Interviewer: A lone proline sits in a loop among the helices of this site, on a HEAT repeat domain-containing protein. The binder is an antibody Fv, with its heavy chain (HC) and light chain (LC) each numbered sequentially.

The target is: MSCATSEAALVALDQIDRDHYADRLEAVLSDDHHAARRNALISLFKLRGEDVLDDAIGLAADPSDRVRKWAAHVLGGIDDDRARTTLEGLAMSDDSDIVALTARHARSVDPDRFRRRFAGALEEGDTLLPGEDLLNRQPTL

The starting design is: VH: DVQLQESGPGLVKPSQSLSLTCSVTGYSKIKNIARNWIRQFPGNKLEWMGYIAYEEENKYNPSLKNRVSITRDTSKNQFFLKLNSVTAEDTARYYCTRWGIRYGYWGQGTLVTVSA VL: DIVMTQSQKFMSTSVGDRVSITCKASQNGFVLVAWYQQKPGQSPKLLIYSDTSRSTGVPDRFTGSGSGTDFTLTINNMKSEDLADYFCQQNGGRRWTFGAGTKLELK

Here is the predicted structure of the unmutated complex.
């Protein structure tokens, strides 16, 4: 049984408020389960936008190519020179073909257009569902 | 908070295998976590030995020439390092570590001496 | 493998000084650098991740900088508790490598 405690915490945060929810998600960025780290980053991006830059850059070095792929997606939605430089590095040198291709695509897309794909979910109250959704749900992009 | 504790024999004879345990305790009861094993030689040089990850293949430092294996027992929340055919050059402080983007979680380290 | 070179094994300094510790990667490409502090008898402590970001609880006198192959940890207004070994590490790939370390000593 993996990530049960992290999943329960995310459900409780959905029921409290956005600031407390975001603080709990920041703890999940260091969860041992790669799907939890991936989904926490996506949710934090929905909640805080470009303020997740430092976390997304850090997760671009994550041991999991699933997490690095989504770090590249998030960085593609951030208009910042360090985001661009990180994407260039991933595109040129990541050992996962999926990560490198994702980074190349993210470099070619307007960050505002890319970010708008996430913004509607936040405004409509869309949140990550309990456990099963955190671990097994394919993030929409 | 997650805590990491290394344990195992402090003295190993040449040509034998070194076996260490990393025990995970703390706030979260997560059973599938990425673990790194890192060792620090006399003179302070650090060497990454490998990692074990959730549902992904283990990766090992090729300089260890297949002498190393990392395994886990998720029911006990433990991870294990095995290093075969040790020599005096394997004398080091051995750490288990957890990858975290904002945190470097390192165990206290356990000194292993390889001596006849 | 990416070799991380810290060319200064020892650096002599004084309290209040600005100290810069350098680290050079053997190739350009994705090189994401972390910096660690290690005091005698202790495990390494993460100071800087992702080239420039301070880990939680790290004073703002520690700054990371650099790009490409050249990276720097800067300590502004050096304090006596900052006397330690400092290591750079690259983790942009999945095979992590460390610099040999720089020991900060009082003059």
């Amino acid at each position: 049984m993996s990530c049960a405690t992290s999943e329960a915490a995310l459900v409780a945060l959905d029921q409290i408020d956005r600031d407390h929810y975001a603080d709990r998600l920041e703890a999940v960025l260091s969860d041992d389960h790669h799907a939890a780290r991936r989904n926490a980053l996506i949710s934090l991006f929905k909640l805080r936008g470009e303020d997740v830059l430092d976390d997304a850059i850090g997760l671009a070095a994550d041991p999991s190519d699933r997490v690095r792929k989504w770090a590249a997606h998030v960085l593609g939605g951030i208009d910042d020179d360090r985001a661009r430089t990180t994407l260039e590095g991933l595109a040129m040198s990541d050992d996962s073909d999926i990560v490198a291709l994702t980074a190349r695509h993210a470099r070619s897309v307007d960050p505002d257009r890319f970010r708008r794909r996430f913004a509607g979910a936040l405004e409509e109250g869309d949140t990550l569902l309990p456990g099963e959704d955190l671990l097994n749900r394919q993030p929409t992009l | 908070d997650v805590q990491l504790q290394e344990s195992g024999p402090g003295l190993v004879k040449p040509s034998q295998s070194l076996s260490l345990t990393c025990s995970v305790t703390g706030y979260s009861k997560i059973k599938n976590i990425a673990r790194n094993w890192i060792r620090q030689f006399p003179g302070n040089k650090l060497e990454w030995m490998g990692y074990i990850a959730y549902e992904e293949e283990n990766k090992y430092n090729p300089s260890l020439k297949n002498r190393v294996s990392i395994t886990r027992d998720t029911s006990k929340n433990q991870f294990f390092l095995k290093l075969n055919s040790v020599t005096a050059e394997d004398t080091a402080r051995y750490y288990c570590t957890r990858w975290g983007i904002r945190y470097g979680y390192w165990g206290q380290g356990t000194l292993v001496t390889v001596s006849a | 493998d990416i070799v991380m070179t810290q060319s200064q094994k020892f650096m002599s300094t004084s309290v209040g000084d600005r100290v810069s510790i350098t680290c050079k990667a053997s190739q350009n490409g994705f090189v994401l650098v972390a910096w660690y502090q290690q005091k005698p008898g202790q495990s390494p402590k993460l100071l800087i991740y992702s080239d420039t970001s301070r880990s939680t609880g790290v004073p703002d006198r520690f700054t990371g900088s650099g790009s490409g192959t050249d990276f720097t940890l800067t300590i502004n207004n050096m304090k006596s508790e900052d006397l330690a070994d400092y290591f750079c590490q690259q983790n942009g790939g999945r095979r992590w490598t460390f610099g040999a370390g720089t020991k900060l000593e009082l003059k």

Designer: The structures and binding effects here are model predictions, and experiments might disagree.

Interviewer: Do LC F30Y and LC S50Y together improve binding, or are they a liability?

Designer: They're a predicted liability. Both add aromatic hydroxyls to LC loops, but neither the starting design nor this mutant settles into a reliable pose, so contacts can't explain it.

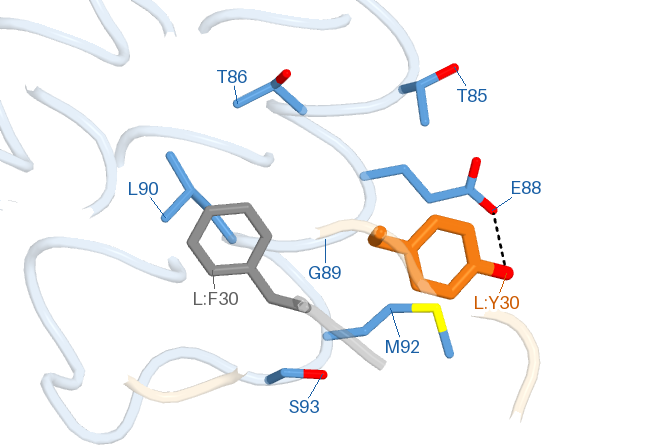
LC F30Y near target Thr86, Gly89 and Ser93, with the old side chain gray, the new one orange and target residues blue. In every panel, a dashed line is a polar contact in that particular model; the text counts only contacts that most of the models share.

Interviewer: Do HC Y54R and HC R102G make the binder stick better?

Designer: No, predicted binding gets worse. CDR-H2 gains a positive charge and CDR-H3 loses one, with the pose still uncertain.

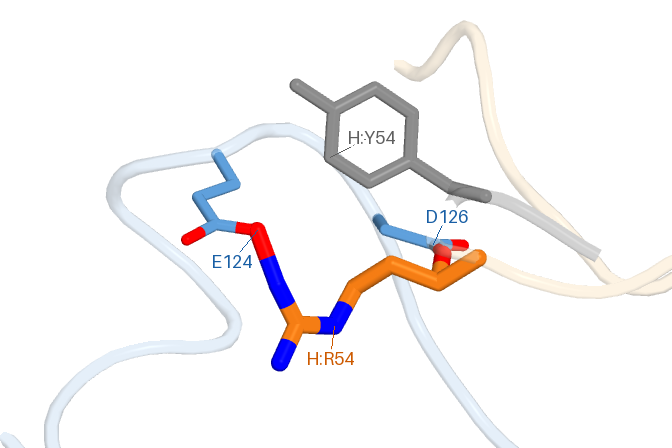
HC Y54R with target Glu124 and Asp126, the old binder overlaid on the new pose.

Interviewer: Does binding get worse or better with HC Y51F plus LC F30L?

Designer: Worse, the prediction says. CDR-H2 loses a hydroxyl and CDR-L1 a ring, but there is no dependable interface to interpret.

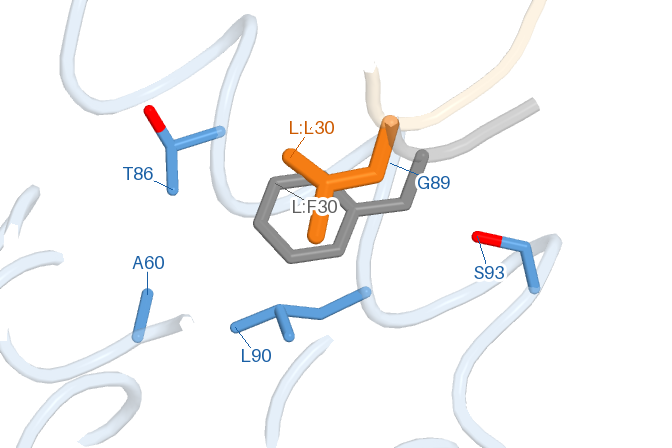
LC F30L with target Ala60, Thr86 and Leu90.

Interviewer: Is LC S53H a neutral change?

Designer: No, it's predicted to be detrimental. Histidine adds bulk to CDR-L2, and the binder's placement remains unresolved.

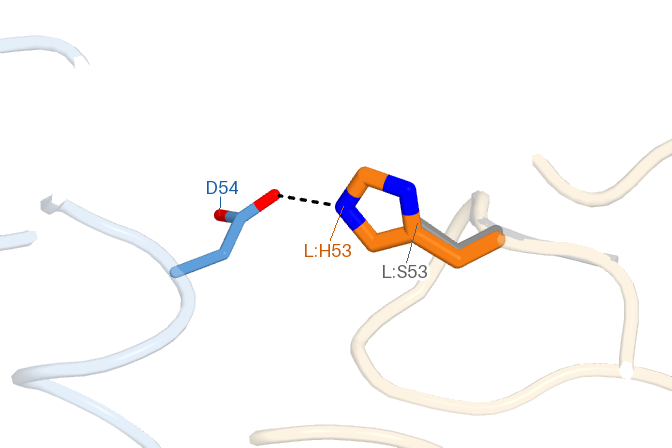
LC S53H with target Asp54, the old binder overlaid on the new pose.

Interviewer: How do HC I33K and HC R102N affect recognition?

Designer: Predicted recognition suffers. CDR-H1 trades a hydrophobic side chain for a charge, and CDR-H3 gives up its arginine. Without a trustworthy pose, I can't say why that hurts.

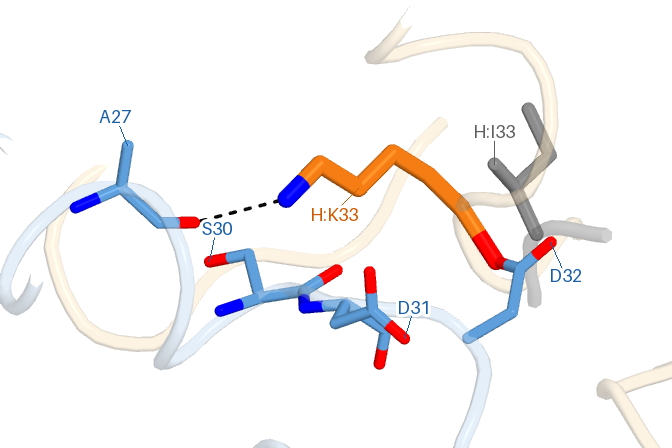
HC I33K with target Ser30, Asp31 and Asp32, the old binder overlaid on the new pose.

Interviewer: Describe how the mutant with HC R102L and LC F30Y binds compared with the best design so far.

Designer: It's expected to bind more weakly. A greasier CDR-H3 and an extra CDR-L1 hydroxyl yield no clear pose, so we keep the starting design.

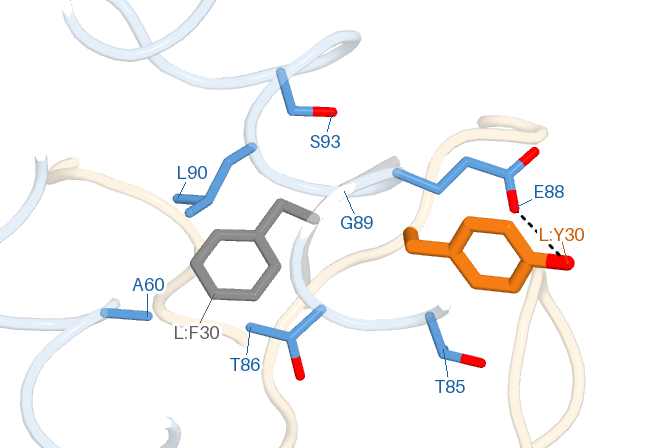
LC F30Y with target Ala60, Thr86 and Gly89.

Interviewer: Does LC L32F help binding, or hinder it?

Designer: It greatly improves predicted binding, and we carry it forward. With leucine the pose is uncertain, whereas phenylalanine in CDR-L1 rests against Ile57, Gly58 and Ala61 on a target helix. Glycine and alanine leave a shallow surface, which a broad ring probably covers well enough to anchor the binder.

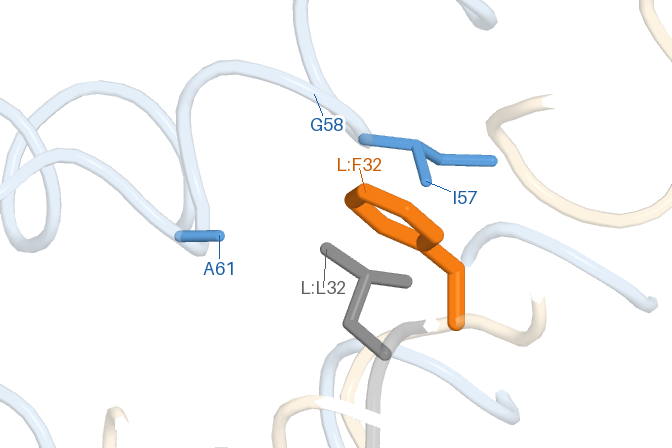
LC L32F with target Ile57, Gly58 and Ala61.

Interviewer: Do HC I101L and LC G93Y strengthen the grip?

Designer: No, predicted binding is far worse, and the pose becomes unreliable. Beforehand, HC Ile101 in CDR-H3 nestles against target Leu29, Asp55, Gly58 and Leu59, while the backbone of LC Gly93 in CDR-L3 hydrogen-bonds to target Ser93. Tyrosine might crowd that close approach, but this mutant can't separate the substitutions.

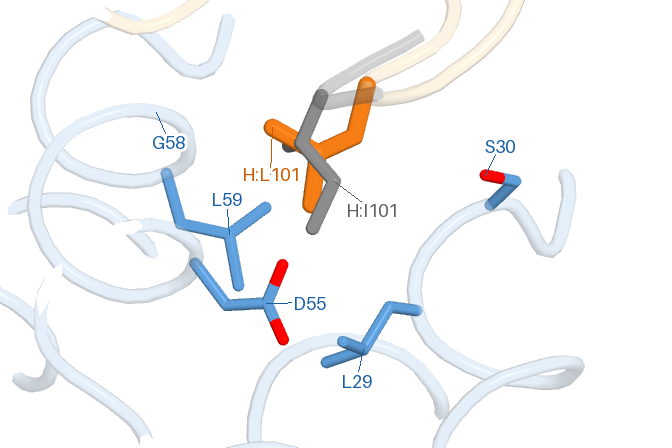
HC I101L with target Leu29, Asp55, Gly58 and Leu59.

Interviewer: Is binding worse or better with HC N32S and HC I101L?

Designer: Better, by prediction, so both join the best design so far. In CDR-H1, Asn32 only grazes target Ser30 and Asp32, while serine hydrogen-bonds to both through its backbone, perhaps because a smaller residue lets the loop approach. HC Leu101 keeps isoleucine's neighbours and adds a backbone hydrogen bond to target Ser30.

Elsewhere, HC Tyr103 meets target Ser30 and CDR-L2 settles against target Asp54 and Arg82, though LC Arg94 loses a hydrogen bond to the backbone of target Pro63, that lone proline. Neither substitution gets sole credit, but LC G93Y now looks the likelier cause of the previous loss.

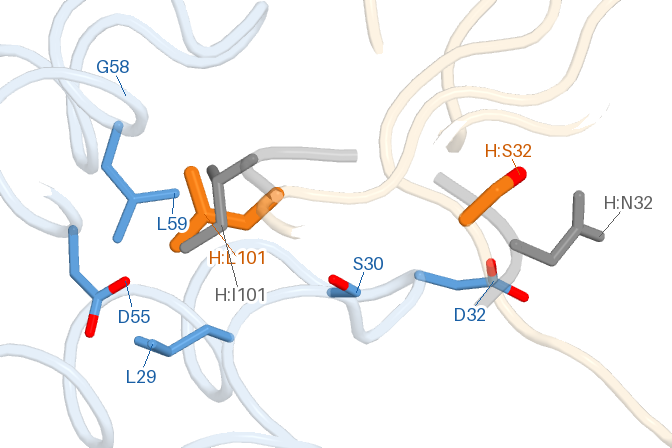
HC I101L and HC N32S with target Leu29, Ser30, Asp32 and Leu59.

Interviewer: Is HC E56N with LC F30N neutral?

Designer: No, it's predicted to be severely detrimental. HC Glu56 in CDR-H2 lies against target Pro63 and Ser64, and LC Phe30 brushes target Thr85 and Gly89. With both asparagines, no reliable pose survives. Losing glutamate's reach and charge could matter, as could losing the ring.

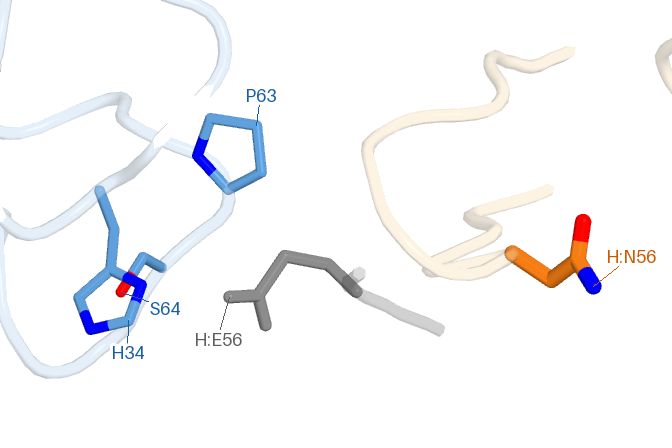
HC E56N with target His34, Pro63 and Ser64, the mutant overlaid on the earlier pose.

Interviewer: What do HC A34Q and LC G92L do to recognition?

Designer: Predicted recognition improves, and both are kept. In CDR-H1, Ala34 skims target Pro63, and glutamine lightly reaches target Ala61 too. In CDR-L3, Gly92 has no lasting contact, whereas leucine leans on target Ser93. HC Glu56 also gains a salt bridge with target Arg37, and LC Arg94 meets target Ala61, while LC Asn28 leaves target Met92. The larger side chains may fill spare room, though their shares are unknown.

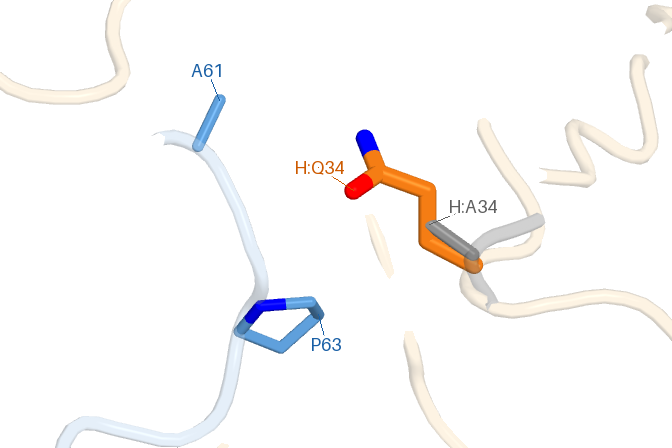
HC A34Q with target Ala61 and Pro63.

Interviewer: How does the mutant with HC R35K and LC G93N compare with the best design so far?

Designer: It's expected to bind far more weakly, despite promising local contacts. HC Arg35 only grazes target Asp32, while lysine forms a salt bridge with it. LC Asn93 hydrogen-bonds to the backbone of target Ser93, replacing glycine's bond, and LC Arg94 pairs with target Asp94.

But CDR-H2 loses contacts: HC Tyr54 with target His33, HC Glu55 with the backbone of target His34, and HC Glu56 with target Arg37. Those losses plausibly outweigh the gains.

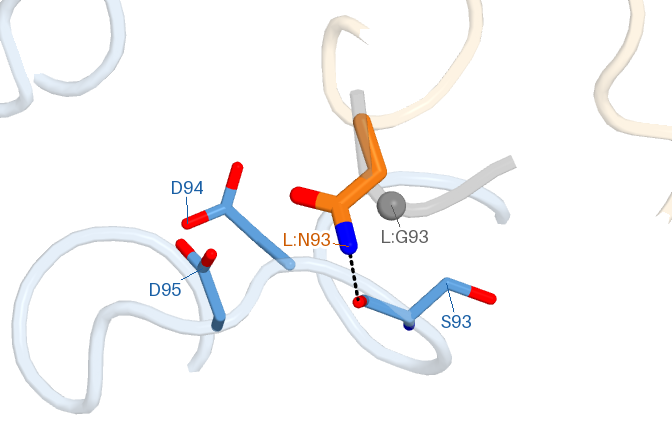
LC G93N with target Ser93, Asp94 and Asp95.

Interviewer: Do HC A53T and LC G93N improve binding, or are they a liability?

Designer: Neither; they're about neutral in the prediction, and aren't kept. Threonine in CDR-H2 sits against target Pro63 as alanine does. LC Asn93 reaches beyond glycine, touching target Asp94 and hydrogen-bonding to the backbones of target Ser93 and Asp95. However, HC Glu55 loses its hydrogen bond to target His33, and HC Glu56 lets go of target Arg37 and Pro63, so gains and losses may cancel. Asparagine seems tolerable here, which casts suspicion on HC R35K in the previous mutant.

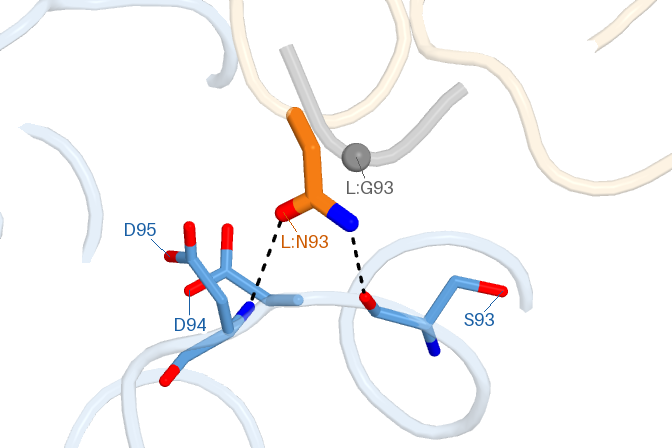
LC G93N with target Ser93, Asp94 and Asp95.

Interviewer: Does LC R94G make the binder stick better?

Designer: No, predicted binding is much worse. This CDR-L3 arginine lies along target Ala61 and Arg68 and forms a salt bridge with target Asp95. Glycine holds none of these, and HC Tyr103 and LC Ser50 also lose contact with target Ser30 and Asp54, respectively. Arginine's reach and charge apparently outweigh any repulsion from target Arg68.

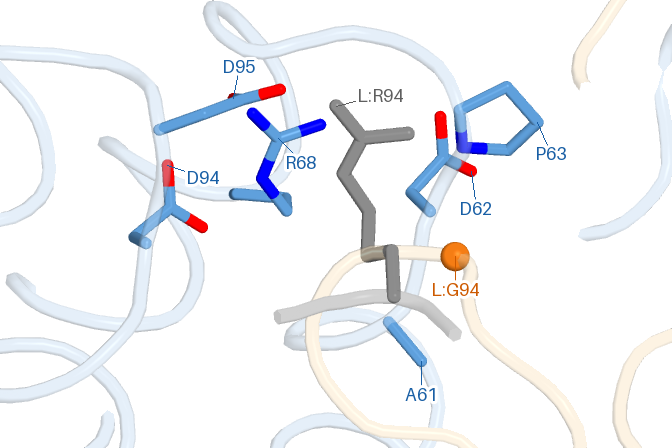
LC R94G with target Ala61, Arg68 and Asp95.

Interviewer: Does binding get worse or better with HC R102K?

Designer: Far worse, the model predicts. Lysine in CDR-H3 keeps arginine's salt bridges to target Glu26 and Asp55, and even avoids the like charge of target Arg48. But it no longer lies snugly against target Glu26, and CDR-L2 loses contacts with target Asp54, Gly58 and Arg82. I infer that arginine's flat guanidinium group helps seat the binder in a way charge alone cannot.

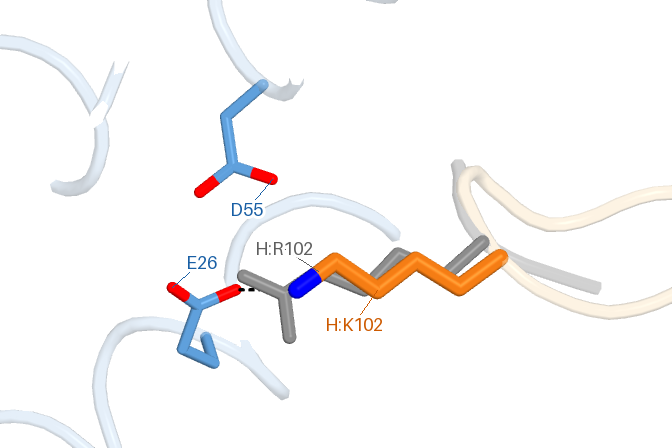
HC R102K with target Glu26 and Asp55.

Interviewer: Which design is best overall?

Designer: The one carrying LC L32F and G92L with HC N32S, A34Q and I101L. It has a confidently modelled interface and far better predicted binding than the start.

Its sequence is: VH: DVQLQESGPGLVKPSQSLSLTCSVTGYSKIKSIQRNWIRQFPGNKLEWMGYIAYEEENKYNPSLKNRVSITRDTSKNQFFLKLNSVTAEDTARYYCTRWGLRYGYWGQGTLVTVSA VL: DIVMTQSQKFMSTSVGDRVSITCKASQNGFVFVAWYQQKPGQSPKLLIYSDTSRSTGVPDRFTGSGSGTDFTLTINNMKSEDLADYFCQQNLGRRWTFGAGTKLELK

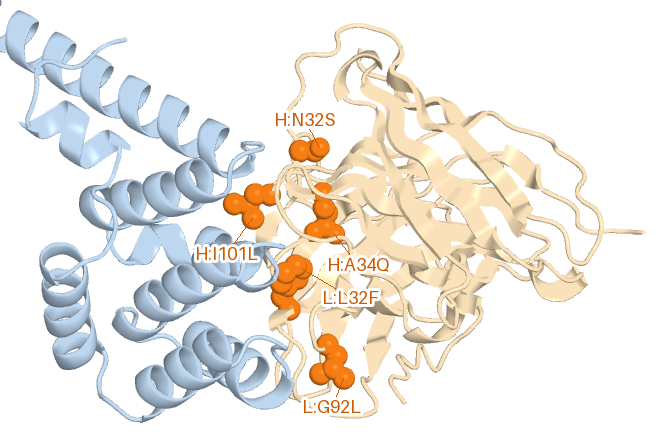
The whole final complex, with the target pale blue, the binder pale orange and side chains that differ from the start as orange spheres.

Interviewer: What does this target want from a binder?

Designer: The predictions favor a hydrophobic centre: an aromatic ring at LC 32 over target Ile57, Gly58 and Ala61, and an aliphatic side chain at HC 101 beside target Leu29 and Leu59. Around it, they favor arginine at HC 102 for target Glu26 and Asp55, and arginine at LC 94 for target Asp95. Single substitutions support the ring and both arginines.

More tentatively, they favor serine at HC 32, glutamine at HC 34 and leucine at LC 92. They also favor keeping CDR-H2 around target His33 and Pro63, with HC Glu56 facing target Arg37, and small polar CDR-L2 residues against target Asp54 and Arg82.

They argue against lysine at HC 102, glycine at LC 94 and, less certainly, tyrosine at LC 93 or lysine at HC 35. A new salt bridge offers little if neighbouring loops lose their hold.